The target is the bacterial UPF0250 protein Alvin_2866: MSDQTETLMTFPCRFAVKAMGPAGRGLEAVVVEIVSRHAEGVDETAISVRESRGGKWIAVTLTFEAHSKPQLDAIYQELSAHELVAWAL

The starting binder is a nanobody: EVQLVESGGGLVQTGDSLRLSCAASGSTSGIELDAWFRQAPGKQRELVARVTKYDMIYYADFAKVRFTISRDTAKQTVYLQMSSLRPEDTAVYYCAVVKDDDEYWGQGTQVTVSS

This is the structural model for those sequences.
């Protein structure tokens, strides 16, 4: 049903994966580790962090080269299962 | 501000199907993720399913086979189709969205599955 996205993504592309969760618990490292299991050449300096407007979470964004929808789905599956990840976007 | 209103809950019997709806209104542009959660009496709220704006879908293990999340962006509505319902699915079901790194929640809709 949902393999067709409104984005019409053309692979490979630069993709920014985002995870939200608590500060100071190593969420940044979790994001790098999960993405690196599914993508090669991940540059961990391509990570950025900001606080949510309400201050409840940090949002960690890692930009990497994505090669397919199944690759992205696998990353989001692992992020969503991780206890430190409140939201995977 | 985003306002979310769940509907479609009710009392059903084991084995029944039910479709929950979550209508979003207000400042709905920029929503990055839609999700369903549930909370049974005496339990912590738990994720049921979520979908990103890129259609990356995740289901909790209990939901993988029996539940389907979908959305209709023209109607600003997210659905949870529930099939083969069991008494342990009894809970208040909440929809949630993430926009601008903030979470927004509906008030919930009760689903009760009798044996």
């Amino acid at each position: 049903m949902s393999d067709q996205t409104e984005t019409l993504m053309t692979f490979p592309c630069r993709f920014a994966v985002k995870a939200m969760g608590p500060a100071g618990r190593g969420l940044e490292a979790v994001v790098v580790e999960i993405v690196s299991r599914h993508a090669e050449g991940v540059d961990e300096t391509a990570i950025s962090v900001r606080e949510s407007r309400g201050g409840k979470w940090i949002a960690v964004t890692l930009t990497f080269e994505a090669h397919s929808k199944p690759q992205l789905d696998a990353i989001y599956q692992e992020l969503s299962a991780h206890e430190l990840v409140a939201w995977a976007l | 501000e985003v306002q979310l209103v769940e509907s479609g809950g009710g009392l059903v019997q084991t084995g029944d199907s039910l479709r929950l709806s979550c209508a979003a209104s207000g400042s709905t542009s920029g929503i990055e993720l839609d999700a369903w959660f549930r909370q049974a009496p005496g339990k912590q709220r738990e994720l049921v399913a979520r979908v990103t704006k890129y259609d990356m879908i995740y289901y909790a293990d209990f939901a993988k086979v029996r539940f389907t999340i979908s959305r209709d962006t023209a109607k600003q509505t997210v659905y949870l189709q529930m099939s083969s319902l069991r008494p342990e699915d009894t809970a208040v079901y909440y929809c949630a969205v993430v926009k601008d790194d903030d979470e927004y929640w509906g008030q919930g809709t009760q689903v009760t599955v009798s044996s």

The site spans a helix and neighboring strands. Target Trp87 and Leu89 form a hydrophobic patch, met by the nanobody's CDR1, CDR3 and framework. CDR2 lies against target Phe15 and the helix carrying Leu72, Tyr76, Gln77 and Ser80, while acidic CDR3 residues face target Lys18, Arg50, Arg53 and Lys56.

Residues are numbered sequentially along each chain, not by an antibody scheme, and mutations always refer to the binder. All structures and binding effects here are computed rather than measured. Each variant is built on the running best, initially the starting design, and compared with it.

## Variant 1: L33F/D55E/M56R/D101Y

Binder Leu33 rests on target Trp87 and Leu89, Asp55 grazes Gln4 and Lys69, Met56 packs against Phe15, Leu72 and Tyr76, and Asp101 forms salt bridges with Lys18 and Arg50. This variant is predicted to bind far more weakly, and no reliable pose emerges. Putting a charge against a hydrophobic patch while deleting salt bridges could explain that.

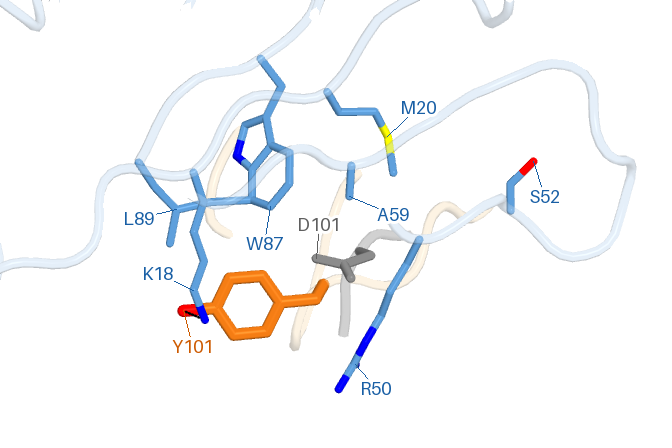
D101Y near target Lys18, Met20 and Arg50, with the old side chain gray, the new one orange and target residues blue. In every panel, a dashed line is a polar contact in that particular model; only those that persist from model to model count as bonds in the text.

## Variant 2: L33N/Y54I

Here binder Leu33, on target Trp87 and Leu89, changes along with Tyr54, on target Phe15. Predicted binding is about the same, so the starting design stays. Both replacements keep those contacts, and Asn33 adds a hydrogen bond to the target's Ala88 backbone. Binder Arg50 loses its hydrogen bonds, however, so gains and losses may cancel.

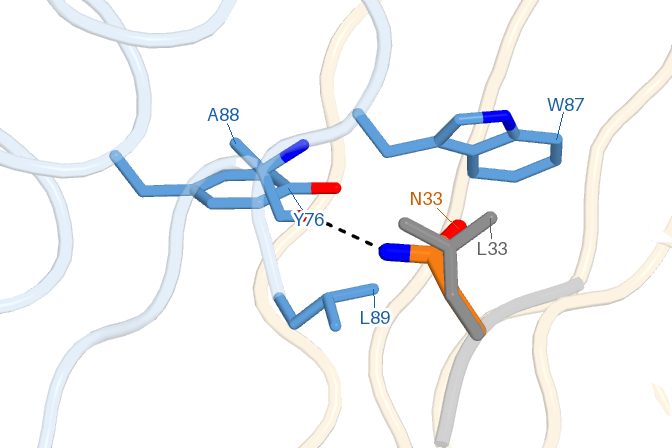
L33N beside target Trp87, Ala88 and Leu89.

## Variant 3: D55N/D102M

Binder Asp55 is barely in contact, whereas Asp102 forms a salt bridge with target Arg53 and hydrogen bonds to the Arg53 and Gly54 backbone. The pair is predicted to weaken binding. Asn55 picks up target Glu6, but Met102 only brushes the surface, and binder Glu103 loses its bridge to target Lys56. Lost charge pairing is the likely cost.

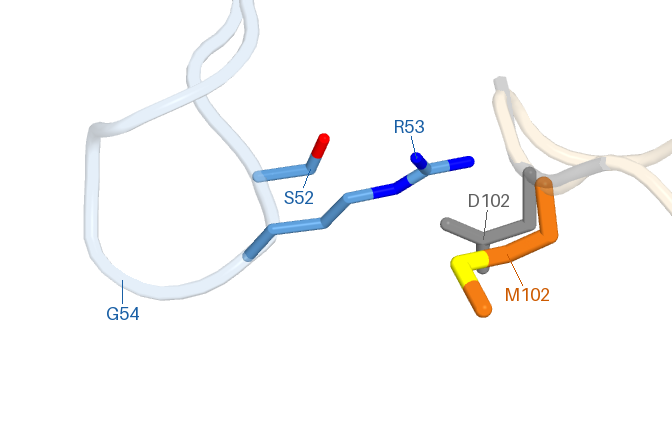
D102M by target Ser52, Arg53 and Gly54.

## Variant 4: A35Y/Y54H/D55F/Y104D

Binder Ala35 sits on target Trp87, Tyr54 touches Phe15, Asp55 lies at the margin, and Tyr104 hydrogen bonds to Arg53. The prediction is much weaker binding, with no dependable pose. Tyrosine may be too large for alanine's place against the tryptophan, though it is not tested alone.

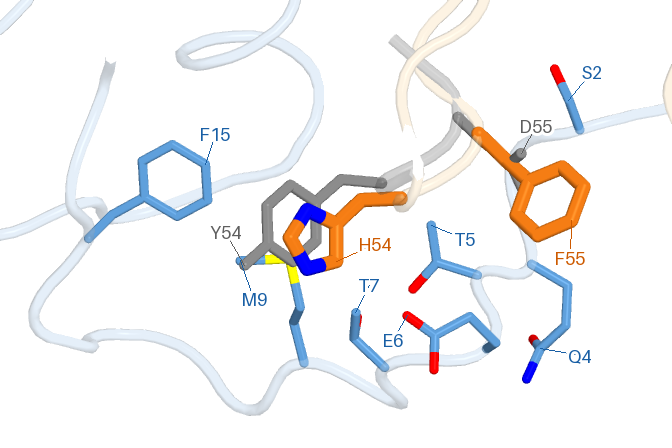
Y54H and D55F near target Glu6, Met9 and Phe15, with the variant laid onto the earlier design's pose.

## Variant 5: R50Y/K53S/D101Y/Y104G

Binder Arg50 hydrogen bonds to target Ser80 and the Tyr76 backbone, while Lys53 has no steady partner. Binder Asp101 pairs with target Lys18 and Arg50, and Tyr104 with Arg53. Together, the mutations are predicted to weaken binding sharply. Tyr50 keeps the Ser80 bond and Tyr101 packs broadly, but the salt bridges at 101 vanish and Gly104 holds nothing. Packing seems a poor substitute for these polar links.

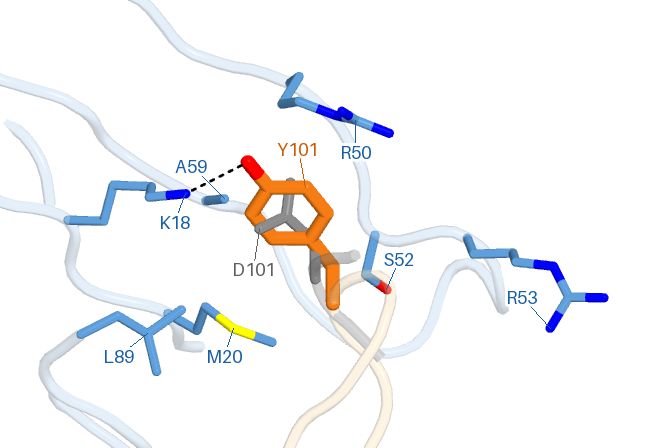
D101Y among target Lys18, Met20, Arg50 and Ser52.

## Variant 6: L33G/Y54M

Binder Leu33 gives up the side chain that lies on target Trp87 and Leu89, and Tyr54, on target Phe15, becomes flexible methionine. The result is predicted to bind more tightly and becomes the running best.

Gly33 hardly meets the target, while Met54 reaches Met9 as well as Phe15. The pose shifts: binder Arg50 packs on target Trp87 and trades its bond to the Tyr76 backbone for one to Ala86, and the binder's Ile57 backbone bonds to target Gln77. Removing leucine may let the nanobody settle differently, although either mutation could contribute.

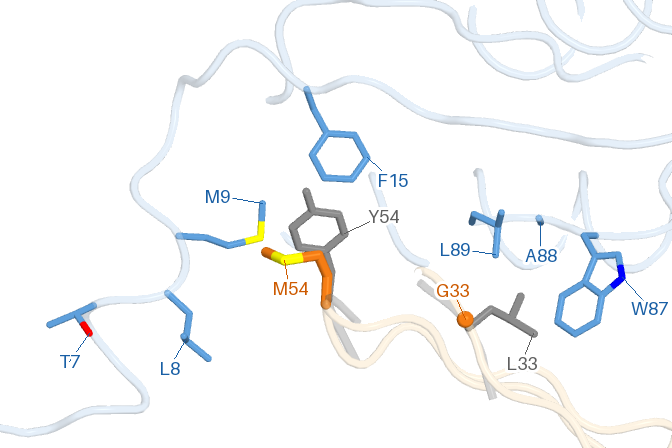
Y54M and L33G with target Met9, Phe15, Trp87 and Leu89.

## Variant 7: G33L/Y58M

Leucine returns in place of the barely contacting Gly33, and binder Tyr58 loses the ring that covers target Tyr76, Gln77, Ser80 and Ala81. Weaker binding is predicted. Leu33 regains its old contacts, but the pose moves and binder Arg50 leaves target Ala86 and Trp87. Met58 reaches only target Gln77 and Ser80. Both the bulk at 33 and the reduced helix coverage could matter.

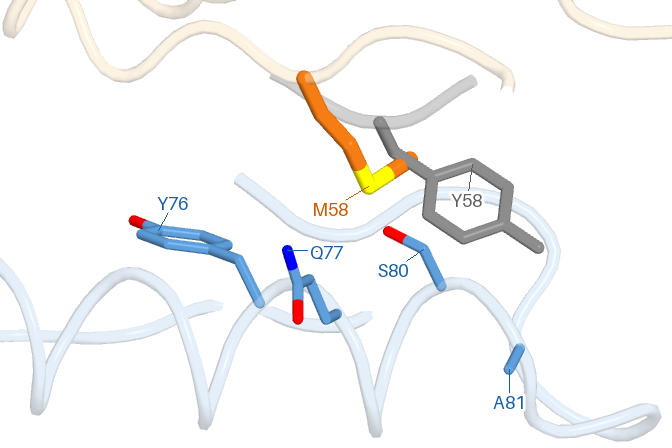
Y58M against target Tyr76, Gln77, Ser80 and Ala81.

## Variant 8: R50Y/M54F/M56V/D101H

Binder Arg50 touches target Tyr76, Ala86 and Trp87. Binder Met54 and Met56 share the patch around target Phe15, and Asp101 bridges to Lys18 and Arg50. This combination is predicted to bind far more weakly. Tyr50 loses target Ala86, Phe54 loses Met9, and short Val56 keeps only Tyr76. His101 hydrogen bonds to target Arg50 without forming salt bridges, so the damage is probably spread across the interface.

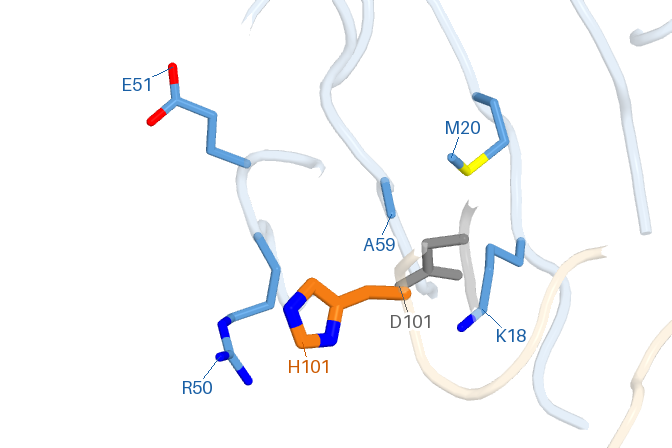
D101H near target Lys18 and Arg50.

## Variant 9: E32M/G33K/Y58F/A96I

Binder Glu32 pairs with target Lys18 and touches Leu89, Gly33 skims Trp87 and Leu89, Tyr58 lies on the helix, and Ala96 meets Trp87. Predicted binding drops steeply, and the complex has no trustworthy pose. Swapping an acid for methionine and adding lysine near target Lys18 may spoil the charge match, while Ile96 may crowd the tryptophan.

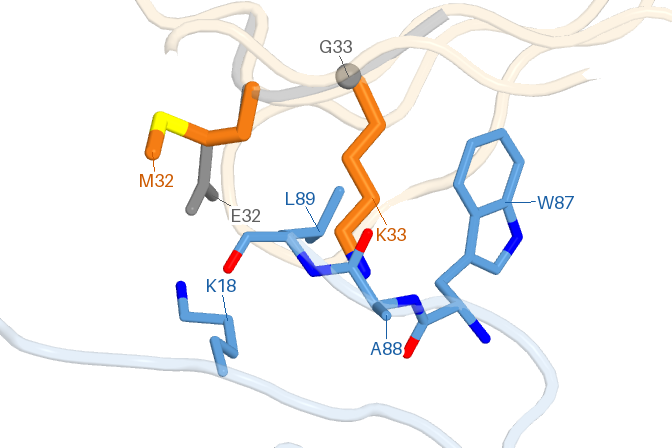
G33K and E32M near target Lys18, Trp87 and Leu89, with the variant laid onto the earlier design's pose.

## Variant 10: D34M/T52I/M56F/D101M

Binder Asp34 grazes target Trp87, Thr52 touches Tyr76 and Leu89, Met56 contacts Phe15, Leu72 and Tyr76, and Asp101 holds Lys18 and Arg50. The variant is predicted to bind more weakly. Met34 stays peripheral, while Ile52, Phe56 and Met101 all touch more of the target in a shifted pose. That extra packing apparently fails to repay the lost salt bridges and the lost bond from binder Ile57 to target Gln77.

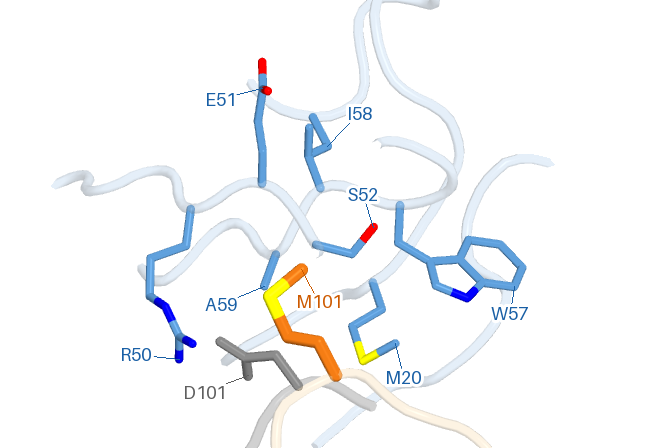
D101M among target Met20, Arg50, Ser52 and Trp57.

## Variant 11: G33F/T52Y/Y58L/D102N

In the running best, binder Gly33 and Asp102 make only glancing contact, Thr52 meets target Tyr76 and Leu89, and Tyr58 covers the helix. Much weaker binding is expected from these changes. The nanobody moves, placing Phe33 on target Leu89 and Leu58 on Lys69 and Tyr76, while Tyr52 and Asn102 have no steady partners. The new rings may push it out of its seat.

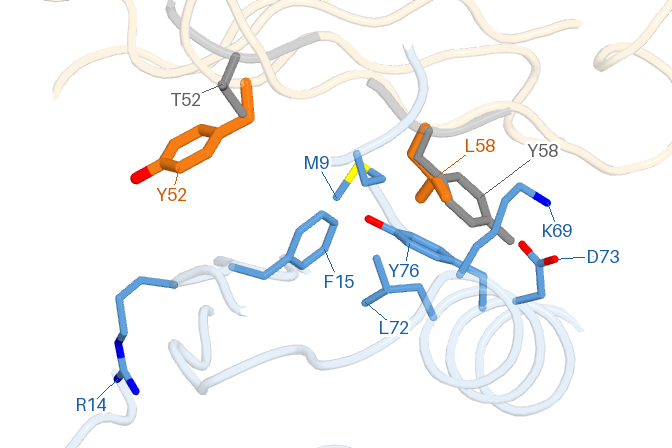
Y58L and T52Y near target Lys69, Leu72 and Tyr76, with the old binder laid onto the new pose.

## Variant 12: D34Q/Y58F

Binder Asp34 only brushes target Trp87, and Tyr58 lies across Tyr76, Gln77, Ser80 and Ala81. Predicted binding is essentially unchanged, and the running best stands. Gln34 remains marginal, and binder Asp102 regains its bridge to target Arg53. Phe58 keeps all of tyrosine's contacts, suggesting that the ring matters more than its hydroxyl.

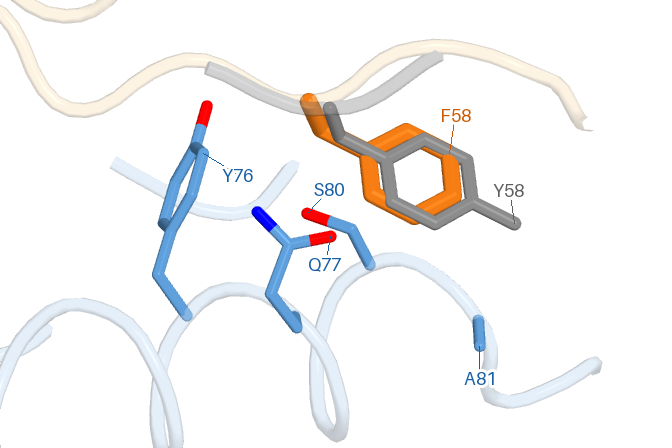
Y58F beside target Tyr76, Gln77, Ser80 and Ala81.

## Variant 13: Y58Q/V98W

Binder Tyr58 covers the target helix, and Val98 nestles among target Met20, Trp87 and Leu89. With both replaced, the nanobody is predicted to bind far more weakly and finds no convincing pose. Tryptophan probably overfills valine's space, and glutamine lacks a flat face for the helix.

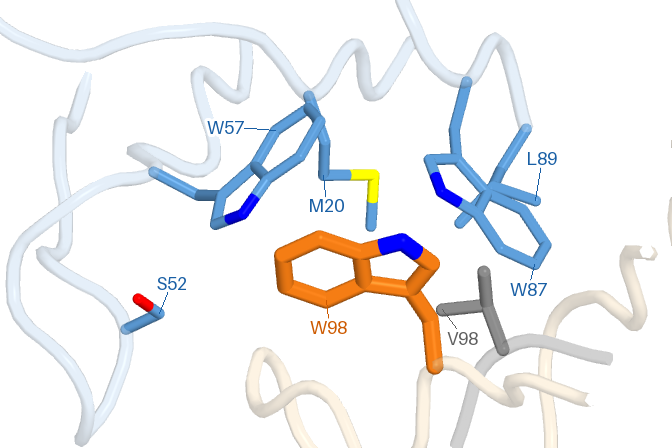
V98W near target Met20, Trp87 and Leu89.

## Variant 14: D34S/M54Y/D55G/M56F

Binder Asp34 and Asp55 graze target Trp87 and Lys69, respectively. Binder Met54 touches target Met9 and Phe15, and Met56 touches Phe15, Leu72 and Tyr76. Tighter binding is predicted, making this the new running best.

The pose adjusts, with Phe56 packing on target Met9, Leu72, Asp73 and Tyr76 and the restored Tyr54 on Phe15. Ser34 and Gly55 stay marginal, while binder Asp102 engages target Arg53 again. A ring plausibly suits this largely hydrophobic surface. Phe56 also appeared in variant 10, where Asp101 was lost, so any benefit seems to depend on the accompanying changes.

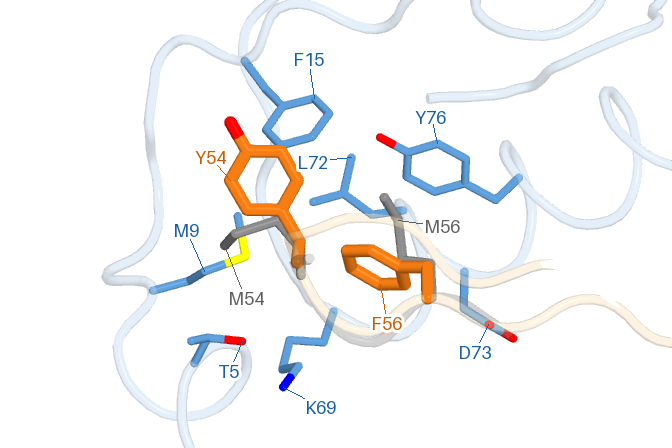
M56F and M54Y with target Met9, Phe15, Leu72 and Tyr76.

## Variant 15: S34T/T52I/Y58F/V98P

Binder Ser34 skims target Trp87, Thr52 meets Tyr76 and Leu89, Tyr58 meets Gln77, Ser80 and Ala81, and Val98 meets Met20, Trp87 and Leu89. The set is predicted to bind much more weakly. Each replacement keeps the same partners, so these contacts do not explain the drop. Elsewhere, polar links to target Arg53, Lys56 and Gln77 break, perhaps partly because proline distorts CDR3.

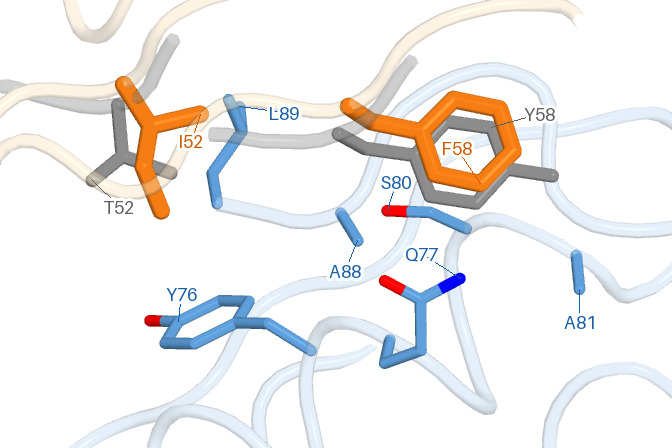
Y58F and T52I near target Tyr76, Gln77, Ser80 and Leu89.

## Variant 16: E32T/S34M/I57Y/D102Y

Binder Glu32 and Asp102 form salt bridges with target Lys18 and Arg53, Ser34 is peripheral, and Ile57 bonds through its backbone to target Gln77. The model predicts weaker binding. Tyr57 preserves the backbone bond and Met34 adds little. Thr32 barely reaches target Leu89, and Tyr102 packs on Ser52. Both salt bridges go, as does the one from binder Glu103 to target Lys56, which probably accounts for the loss.

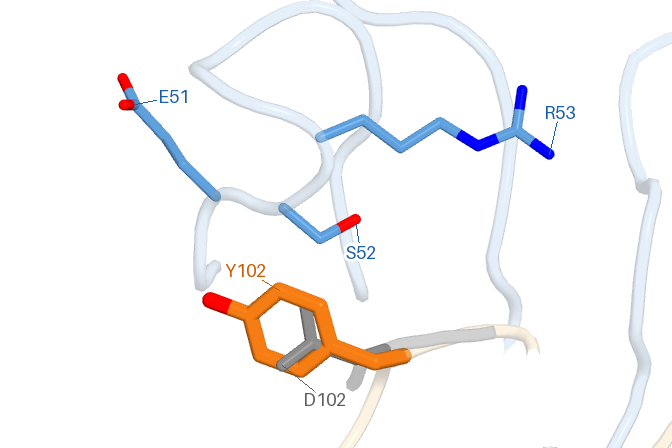
D102Y by target Glu51, Ser52 and Arg53.

## Variant 17: T52Y/K53L/Y54D/Y104A

Binder Thr52 packs on target Tyr76 and Leu89, and Tyr54 on Phe15, while Lys53 and Tyr104 make little or no contact. Binding is predicted to be far weaker. In a shifted pose, Tyr52 hydrogen bonds to target Ser80 and the Ala88 backbone, but Asp54 abandons Phe15, and binder Arg50, Phe56 and Ile57 each lose a contact with the helix. Bulk at 52 and charge at 54 likely unseat CDR2.

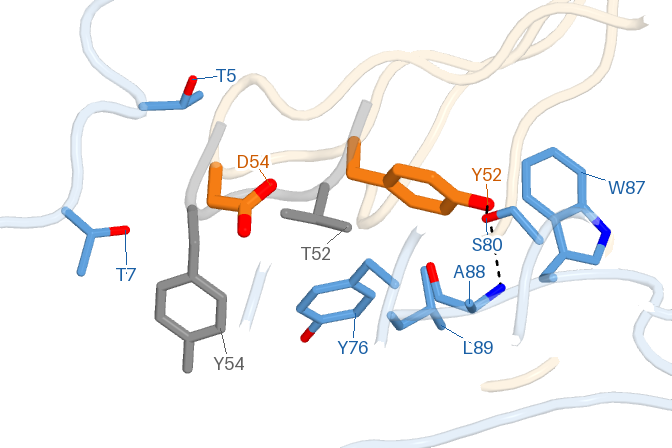
T52Y and Y54D with target Thr5, Tyr76, Ser80 and Ala88.

## Variant 18: G33D/I57P

Binder Gly33 lies just off target Trp87 and Leu89, and the Ile57 backbone hydrogen bonds to target Gln77. These mutations are predicted to weaken binding greatly. Asp33 presses a charge against hydrophobic side chains, and Pro57 only grazes the target's N-terminus. Proline has no backbone NH and restricts the chain's shape, either of which could cost the Gln77 bond.

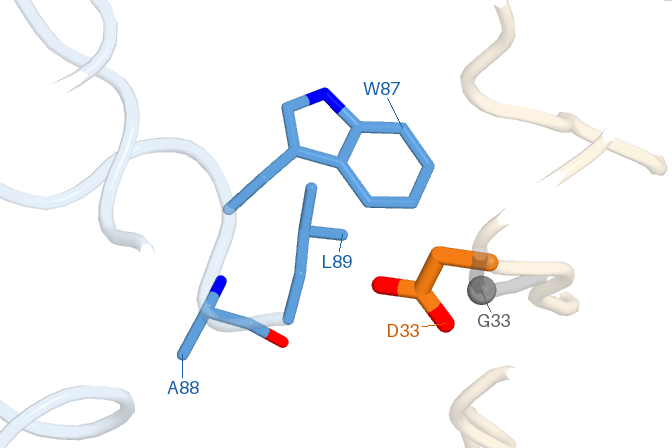
G33D beside target Trp87, Ala88 and Leu89.

## Variant 19: R50V/Y58Q/A96L/E103M

Binder Arg50 bonds to target Ser80 and Ala86, Tyr58 lies on the helix, and Ala96 touches Trp87. Binder Glu103 pairs with target Lys56 and hydrogen bonds to Trp87. The variant is predicted to bind far more weakly. The pose shifts and all the replacements touch target Trp87, with Gln58 also bonding to the Ala88 backbone. Val50 and Met103 cannot reproduce the old polar links, which may have set the binder's orientation.

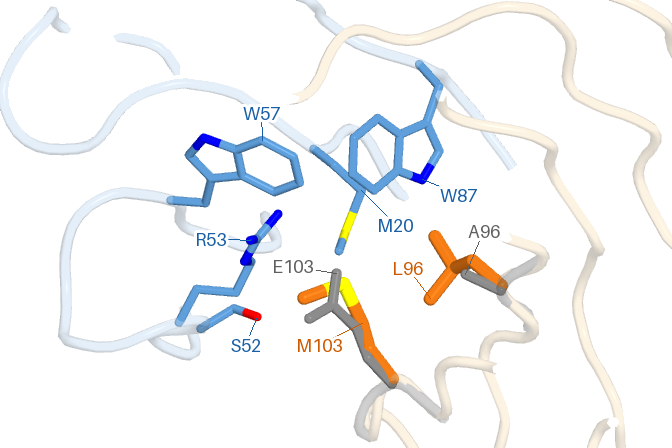
E103M and A96L near target Met20, Trp57 and Trp87, with the old binder laid onto the new pose.

## What the predictions favor

The best design overall is variant 14, which carries L33G/D34S/D55G/M56F relative to the start: EVQLVESGGGLVQTGDSLRLSCAASGSTSGIEGSAWFRQAPGKQRELVARVTKYGFIYYADFAKVRFTISRDTAKQTVYLQMSSLRPEDTAVYYCAVVKDDDEYWGQGTQVTVSS

It is predicted to bind far more tightly than the starting nanobody, with a confidently modelled interface.

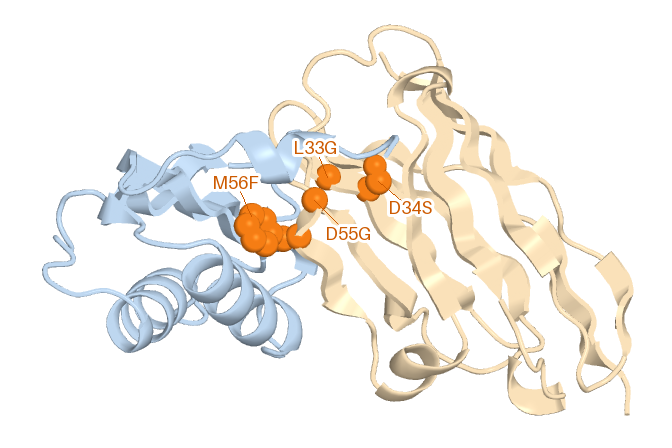
The final complex, with the target pale blue, the binder pale orange and side chains that differ from the start as orange spheres.

Every variant combines mutations, so preferences at single positions remain inferences. Around target Trp87 and Leu89, the predictions favor compact binder residues: Gly33, Ala35, Thr52, Ala96 and Val98. Asparagine is tolerated at 33, but variants with an aromatic or charged residue there fare poorly, as do those that enlarge the other positions.

Along the target helix and the adjoining Met9 and Phe15, they favor broad hydrophobic side chains in CDR2: tyrosine or methionine at 54, phenylalanine at 56 and an aromatic ring at 58. Binder Arg50 supplies hydrogen bonds to target Ser80 and Ala86, and the backbone at 57 supplies one to Gln77.

The target's basic residues call for acids: binder Glu32 for target Lys18, Asp101 for Lys18 and Arg50, Asp102 for Arg53, and Glu103 for Lys56. The predictions argue against trading these charges for extra packing, crowding target Trp87, placing charges on the hydrophobic patches, or putting proline at binder position 57 or 98.